Client: Which surface of this bacterial adenylate kinase does my minibinder cover?

Target: MRIVLLGPPGAGKGTQAQILSKDLNTPHISTGDMLREALKAATPLGLKAKKYMEKGALVPDKVVIALVSERLSKPDAMKGFILDGFPRTPEQAASLDQSLEKLCMPLDLVLYLKASLEVVIRRLSGRRVCSQCGKNYHLTNFKPTVDGICDNCGGKLFQRPDDKEETIENRLKVYERQTAPLIEYYKNKKSLYEVSGDKEAKLLNLDLMDLFKKKGLLSLRYERN

Starting binder: QATPEELRLARQARARWRRFSELFRQYRAKKGQEGGEELFRQLEKALKAIEDFEDDTGFFLPQ

Consultant: Its two helices and tail lie across the target's Leu35 to Val59 stretch, Arg88, and the helix bearing Arg171 and Val174. All structures and binding effects here are computed, not measured.

Client: In the first trial, does Gln12Arg with Asp55Tyr retain, exceed or fall short of the starting design's binding?

Consultant: It retains it, by prediction. Both binder positions only grazed the target; now Arg12 forms a salt bridge with target Asp162, and Tyr55 leans on target Lys13. These contacts bring no clear gain, so the start remains the working design.

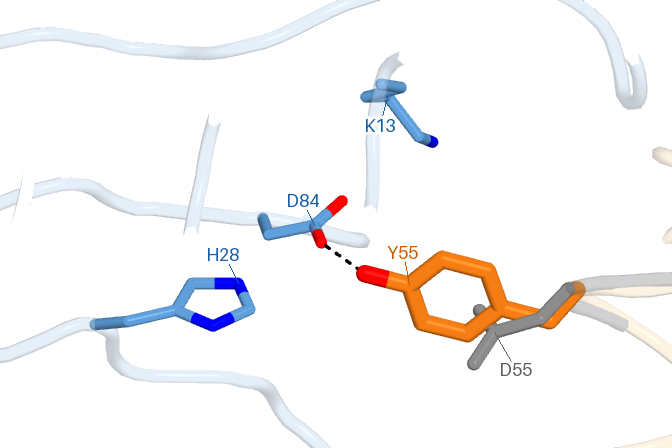
Asp55Tyr near target Lys13 and Asp84, with old side chains gray, new ones orange and target residues blue. These views use one predicted model apiece and draw its polar contacts as dashes; the discussion ignores those that don't recur across predictions.

Client: Does Glu6Asp with Arg28Met tighten or loosen the modelled complex?

Consultant: It loosens it. Binder Glu6 and Arg28 paired with target Arg177 and Glu54, respectively. The variant has no reliable placement, so its contacts cannot tell us why.

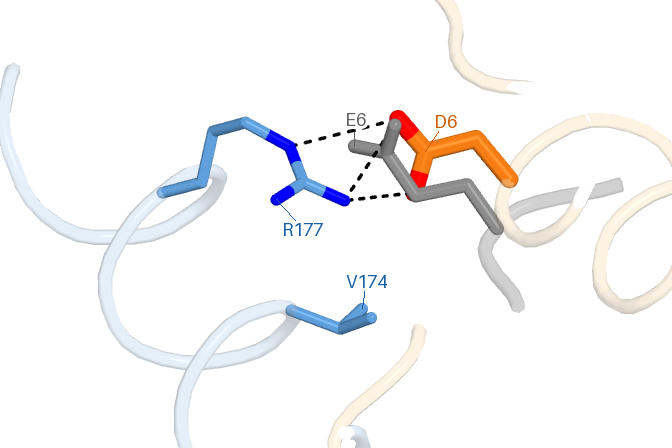
Glu6Asp beside target Val174 and Arg177.

Client: Would switching to Phe24Ala with Leu47Tyr improve our hit?

Consultant: Yes, a large predicted improvement, and this becomes the working design. Binder Phe24 lay against target Leu39, Lys50, Met53 and Glu54; alanine hardly reaches the surface. Binder Leu47 touched target Leu35 and Arg36, whereas tyrosine nestles among Leu35, Met53, Leu58 and Val59 and hydrogen-bonds to the Val59 backbone.

The binder shifts, bringing its Trp17 onto target Leu58. Tyrosine plausibly suits a greasy pocket with an exposed backbone group, and alanine may allow the shift, but neither replacement is tested alone.

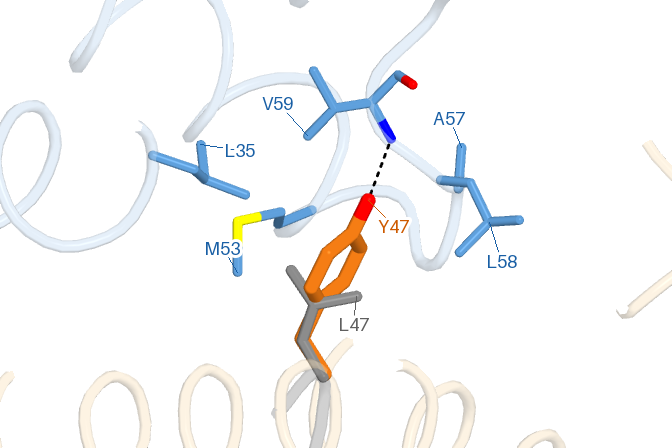
Leu47Tyr among target Leu35, Met53, Leu58 and Val59, with the old binder overlaid on the new pose.

Client: Would you expect Leu9Tyr with Tyr47Trp to help engagement?

Consultant: No, it should hinder it. Binder Tyr9 adds target Arg171 to leucine's contact with Val174, but Trp47 loses target Leu58 and the hydrogen bond to Val59. A larger ring may fit that pocket less well.

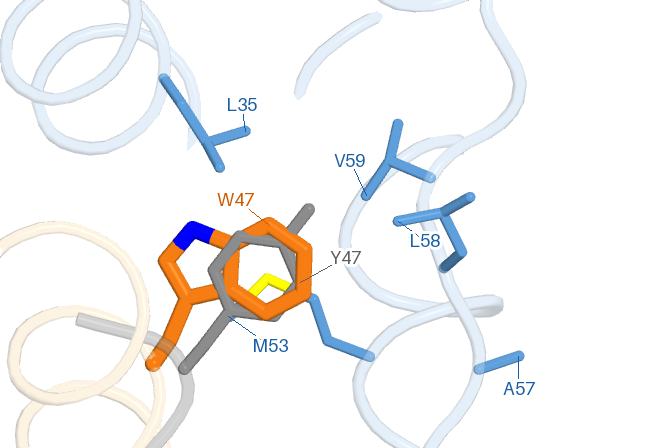
Tyr47Trp among target Leu35, Met53, Leu58 and Val59.

Client: Do Phe40Val, Glu51Tyr, Asp56Pro and Gly58Ala undermine the working design?

Consultant: Yes, severely in the prediction, leaving no trustworthy pose. Binder Phe40 touched target Lys50, while binder Glu51 and Asp56 paired with target Arg36 and Arg160. Both acids disappear, and proline can disrupt a helix, but the blame cannot be divided.

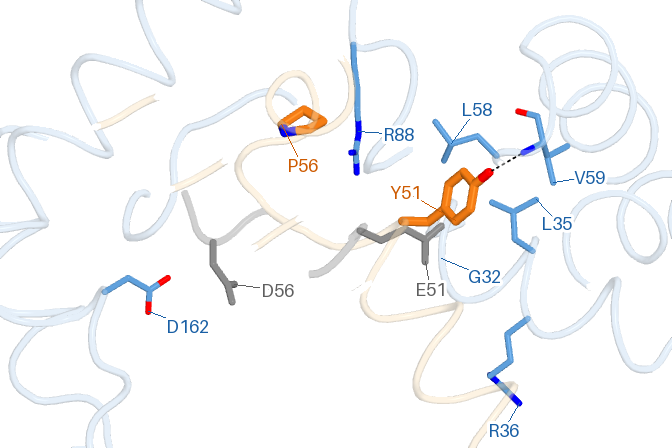
Glu51Tyr and Asp56Pro, with target Arg36, Arg88 and Asp162.

Client: How does binding compare with Glu6Tyr, Gln12Arg, Trp17Tyr and Asp55Tyr together?

Consultant: It is predicted to exceed the working design's, so all four carry forward. Binder Tyr6 keeps target Val174 but gives up the Arg177 salt bridge. Binder Arg12 trades a hydrogen bond to target Arg171 for a salt bridge with Asp162, and binder Tyr17 stays on target Leu58. Binder Tyr55 exchanges a salt bridge with target Arg88 for contact with Lys13 and a hydrogen bond to Asp84.

Arg12 and Tyr55 made no clear difference earlier, so the shifted pose or the accompanying replacements may matter.

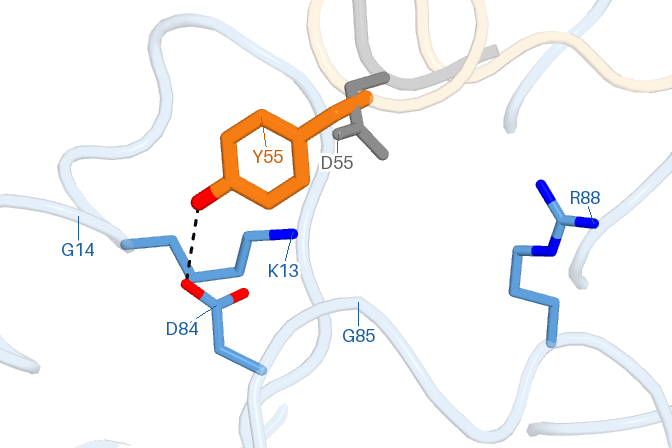
Asp55Tyr beside target Lys13, Asp84 and Arg88.

Client: Do Leu9Phe, Glu44Tyr, Asp56Ser and Pro62Arg tighten or loosen the modelled complex?

Consultant: They loosen it greatly. Binder Phe9 adds target Asn170, Tyr44 spreads from target Leu39 onto Leu35, Arg36 and Met53, and position 62 still makes no steady contact. However, binder Ser56 loses the salt bridge to target Arg160, and binder Tyr6 leaves target Val174. Those losses may outweigh the added packing.

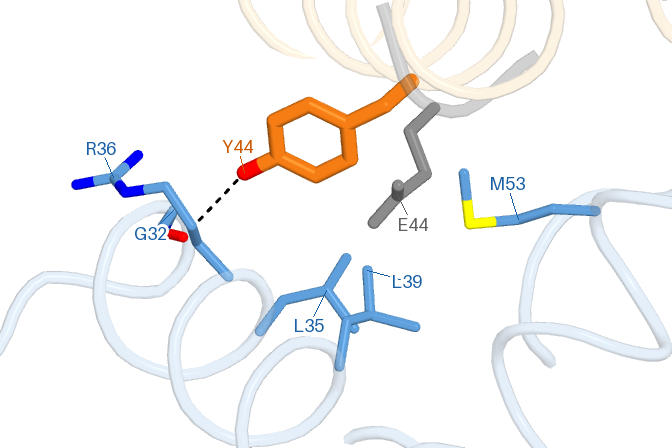
Glu44Tyr among target Gly32, Leu35, Arg36, Leu39 and Met53.

Client: Would Leu9Phe with Leu43Tyr improve our hit?

Consultant: No, a major predicted setback, with no dependable placement. Binder Leu9 rested against target Arg171 and Val174, and binder Leu43 against target Met53. Aromatic rings may be too bulky there, though that is an inference.

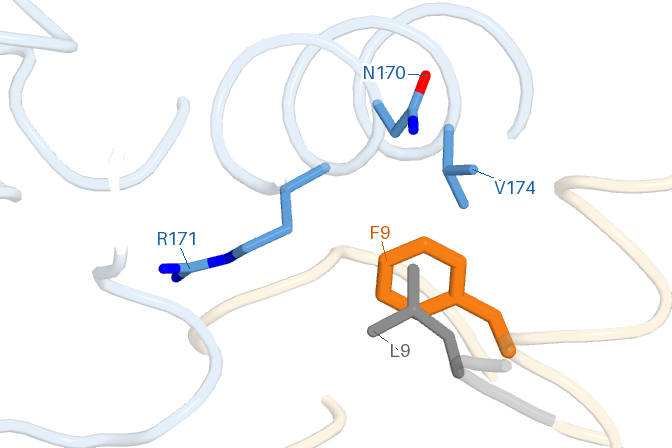
Leu9Phe beside target Asn170, Arg171 and Val174.

Client: Would you expect Lys48Asp with Gly58Trp to help engagement?

Consultant: No, it should hinder it badly. Binder Asp48 turns a like-charge encounter with target Arg36 into a salt bridge, and Trp58 reaches target Arg88, Tyr175 and Thr179, where glycine made only glancing contact. Yet the binder's first helix loses contacts with target Arg171 and Val174, perhaps levered away by the tryptophan.

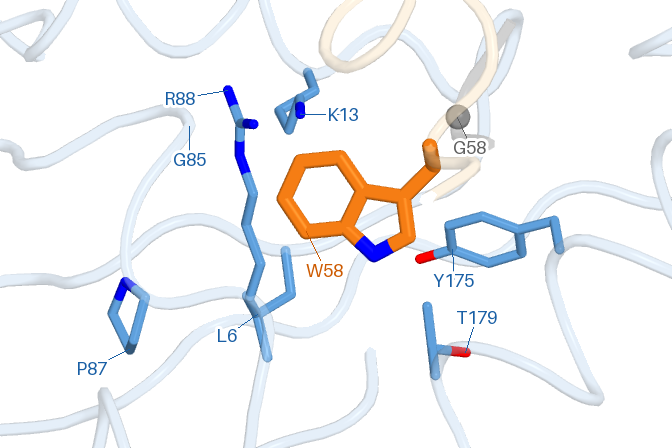
Gly58Trp among target Arg88, Tyr175 and Thr179.

Client: Does Glu5Ser with Tyr27Arg undermine the working design?

Consultant: No, it keeps pace in the prediction, though it is not adopted. Binder Ser5 keeps target Asn170 but loses Arg171 and Val174. Binder Arg27 turns a hydrogen bond with target Glu54 into a salt bridge, while approaching the like-charged Lys50. Gains and losses may cancel.

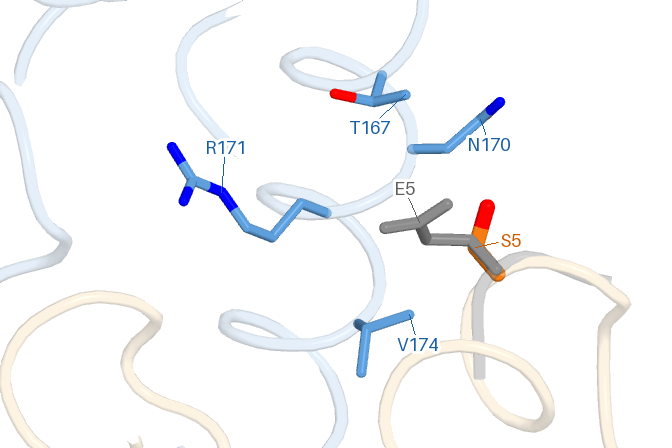
Glu5Ser beside target Asn170, Arg171 and Val174.

Client: Do Lys31Arg, Asp56Glu, Thr57Ile and Gly58Leu retain the working design's binding?

Consultant: They fall far short in the prediction, and the binder shifts. Its residue 31 switches from target Glu54 to Glu169, and residue 56 from target Arg160 to Met53. Binder Ile57 finds no steady partner, and Leu58 moves to target Gly32 and Arg36. Keeping a charge does not guarantee keeping its partner.

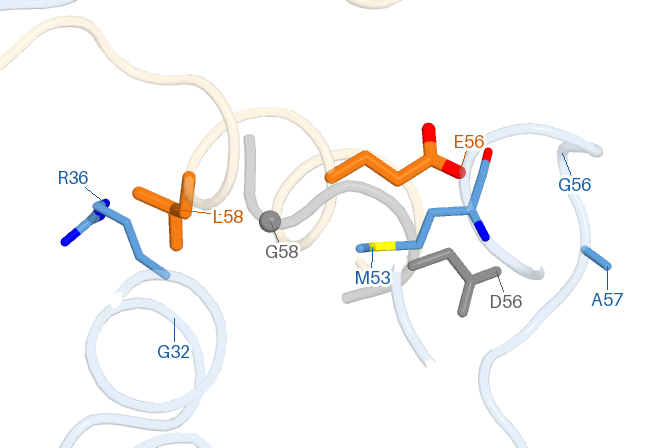
Asp56Glu and Gly58Leu near target Gly32, Arg36 and Met53, with the old binder overlaid on the new pose.

Client: In the model, does Tyr47Glu with Phe59Leu tighten or loosen the complex?

Consultant: It loosens it sharply, and no credible pose emerges. Binder Tyr47 filled the pocket around target Met53 and Leu58, and binder Phe59 covered target Val174. Burying a charged glutamate in that pocket would probably be costly.

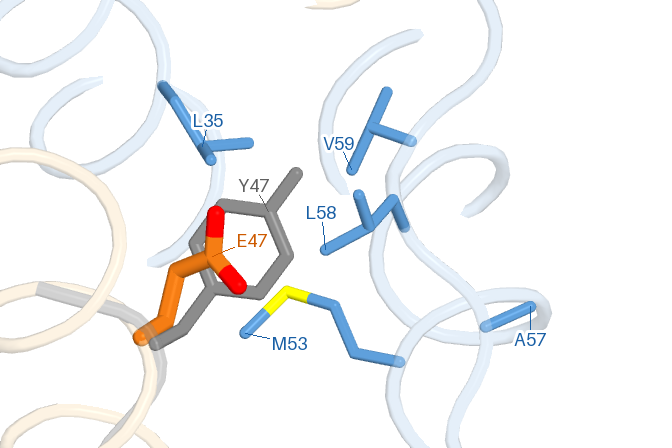
Tyr47Glu near target Leu35, Met53 and Val59, with the variant overlaid on the earlier pose.

Client: Would Phe40Arg with Tyr47Ser improve our hit?

Consultant: No, a large predicted setback, with the placement uncertain. Arginine puts a positive charge where binder Phe40 met target Lys50. Serine keeps a hydroxyl but presumably cannot fill tyrosine's pocket.

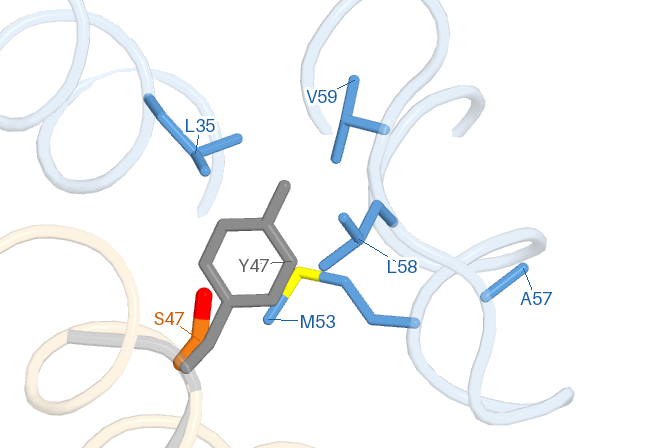
Tyr47Ser near target Leu35, Met53 and Val59, with the variant overlaid on the earlier pose.

Client: Would you expect Tyr47Ser, Asp56Tyr, Gly58His and Phe60Asp to help engagement?

Consultant: No, they should hinder it greatly. The binder sits differently: its Ser47 leaves the pocket, Tyr56 abandons target Arg160 for Met53 and Val59, and His58 hydrogen-bonds to target Asp33 and Arg36. Binder Asp60 loses phenylalanine's hold on target Arg88, Thr89 and Gln178. The new contacts seem a poor substitute.

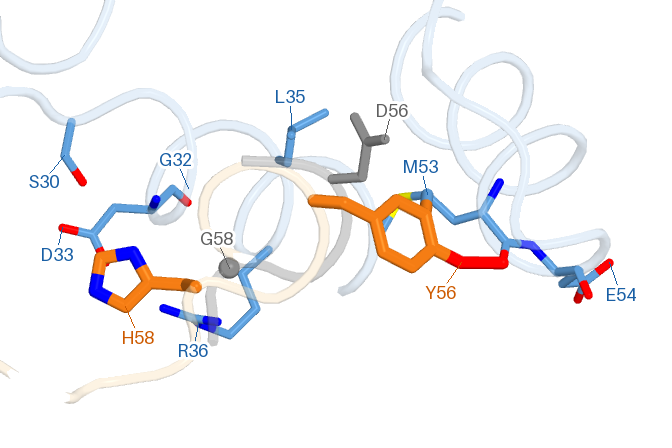
Asp56Tyr and Gly58His near target Asp33, Arg36 and Met53, with the old binder overlaid on the new pose.

Client: Do Arg12Gln, Ala24Phe, Ile50Met and Tyr55Asp undermine the working design?

Consultant: Yes, heavily in the prediction, and no reliable pose remains. Binder Ile50 only brushed target Leu58. The other replacements restore starting residues, removing the partners of target Asp162 and Asp84 and returning bulk at binder position 24. Their separate effects are unknown.

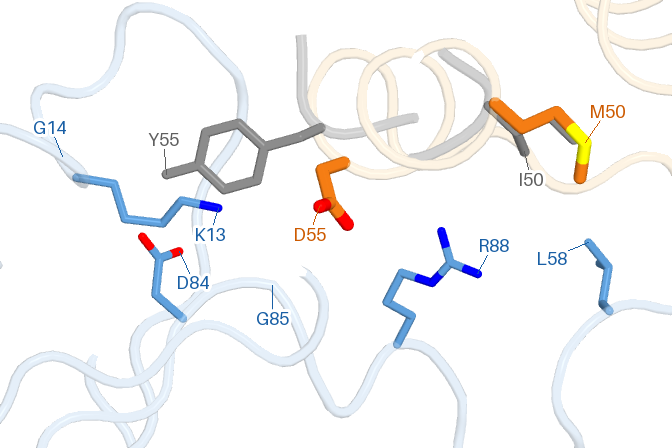
Tyr55Asp and Ile50Met near target Lys13, Leu58 and Asp84, with the variant overlaid on the earlier pose.

Client: Do Glu5Asp, Tyr6Phe, Arg12Asn and Tyr47Ile retain the working design's binding?

Consultant: They fall far short by prediction, without a convincing placement. Binder Glu5 and Tyr6 touched target Val174, and binder Arg12 paired with target Asp162. Isoleucine is hydrophobic but lacks tyrosine's reach and hydroxyl, which may contribute.

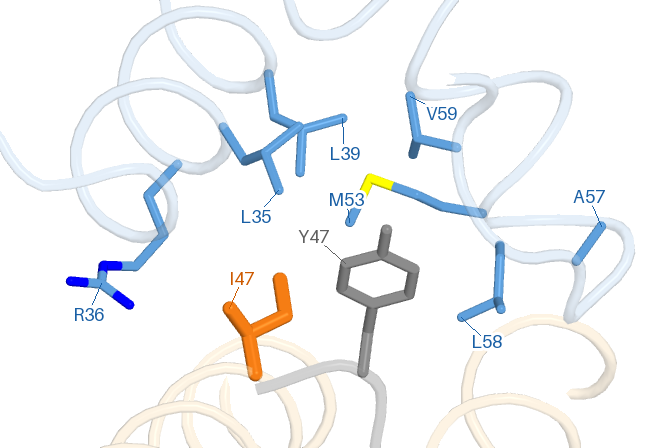
Tyr47Ile among target Leu35, Met53, Leu58 and Val59.

Client: Does Tyr17Trp with Tyr55Phe tighten or loosen the modelled complex?

Consultant: It loosens it. Binder residue 17 touches target Leu58 either way, but Phe55 loses target Lys13 and the hydrogen bond to Asp84. That suggests the hydroxyl matters, although the trial does not isolate it.

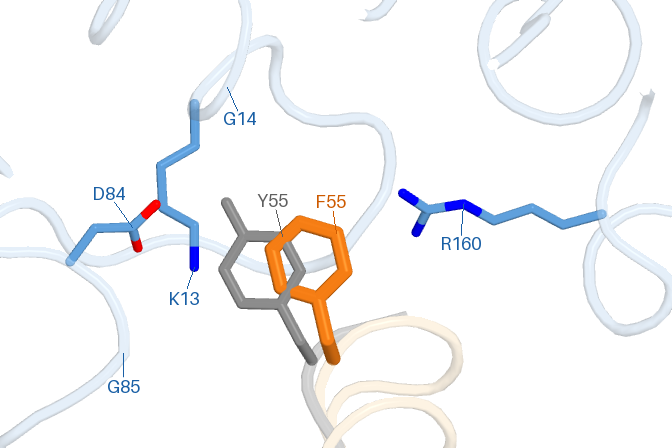
Tyr55Phe near target Lys13 and Asp84.

Client: Which design comes out best overall?

Consultant: The one carrying Glu6Tyr, Gln12Arg, Trp17Tyr, Phe24Ala, Leu47Tyr and Asp55Tyr. It is predicted to bind far better than the start, with a confidently modelled interface.

Final binder: QATPEYLRLARRARARYRRFSELARQYRAKKGQEGGEELFRQLEKAYKAIEDFEYDTGFFLPQ

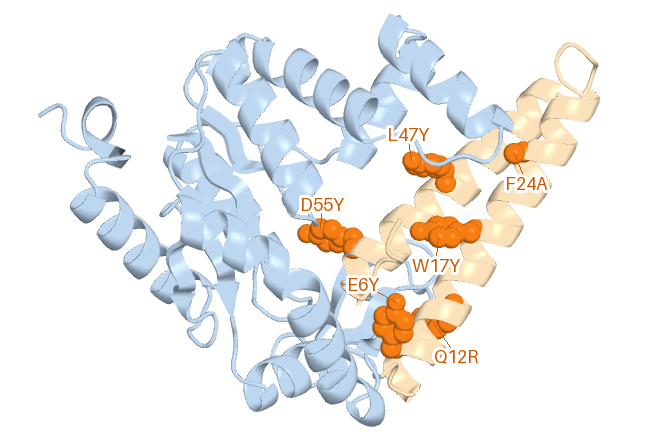
The final complex, with the target pale blue, the binder pale orange and side chains differing from the start as orange spheres.

Client: What does this target want from a binder?

Consultant: The predictions favor tyrosine at binder position 47, filling the target's Leu35, Met53, Leu58 and Val59 pocket, together with a small residue at 24. They favor another tyrosine at 55, reaching target Asp84. Binder Tyr6, Leu9 and Phe59 cover target Val174, Tyr17 covers target Leu58, and Phe60 meets target Arg88 and Gln178. Charges should be complementary: binder Arg12 with target Asp162, and binder Glu51, Glu54 and Asp56 with target Arg36, Arg88 and Arg160.

They disfavor replacing binder Tyr47, Asp56 or Gly58, or putting an aromatic ring at position 9, though each was tested only alongside other replacements. Above all, they argue against gaining a local contact at the cost of the wider interface.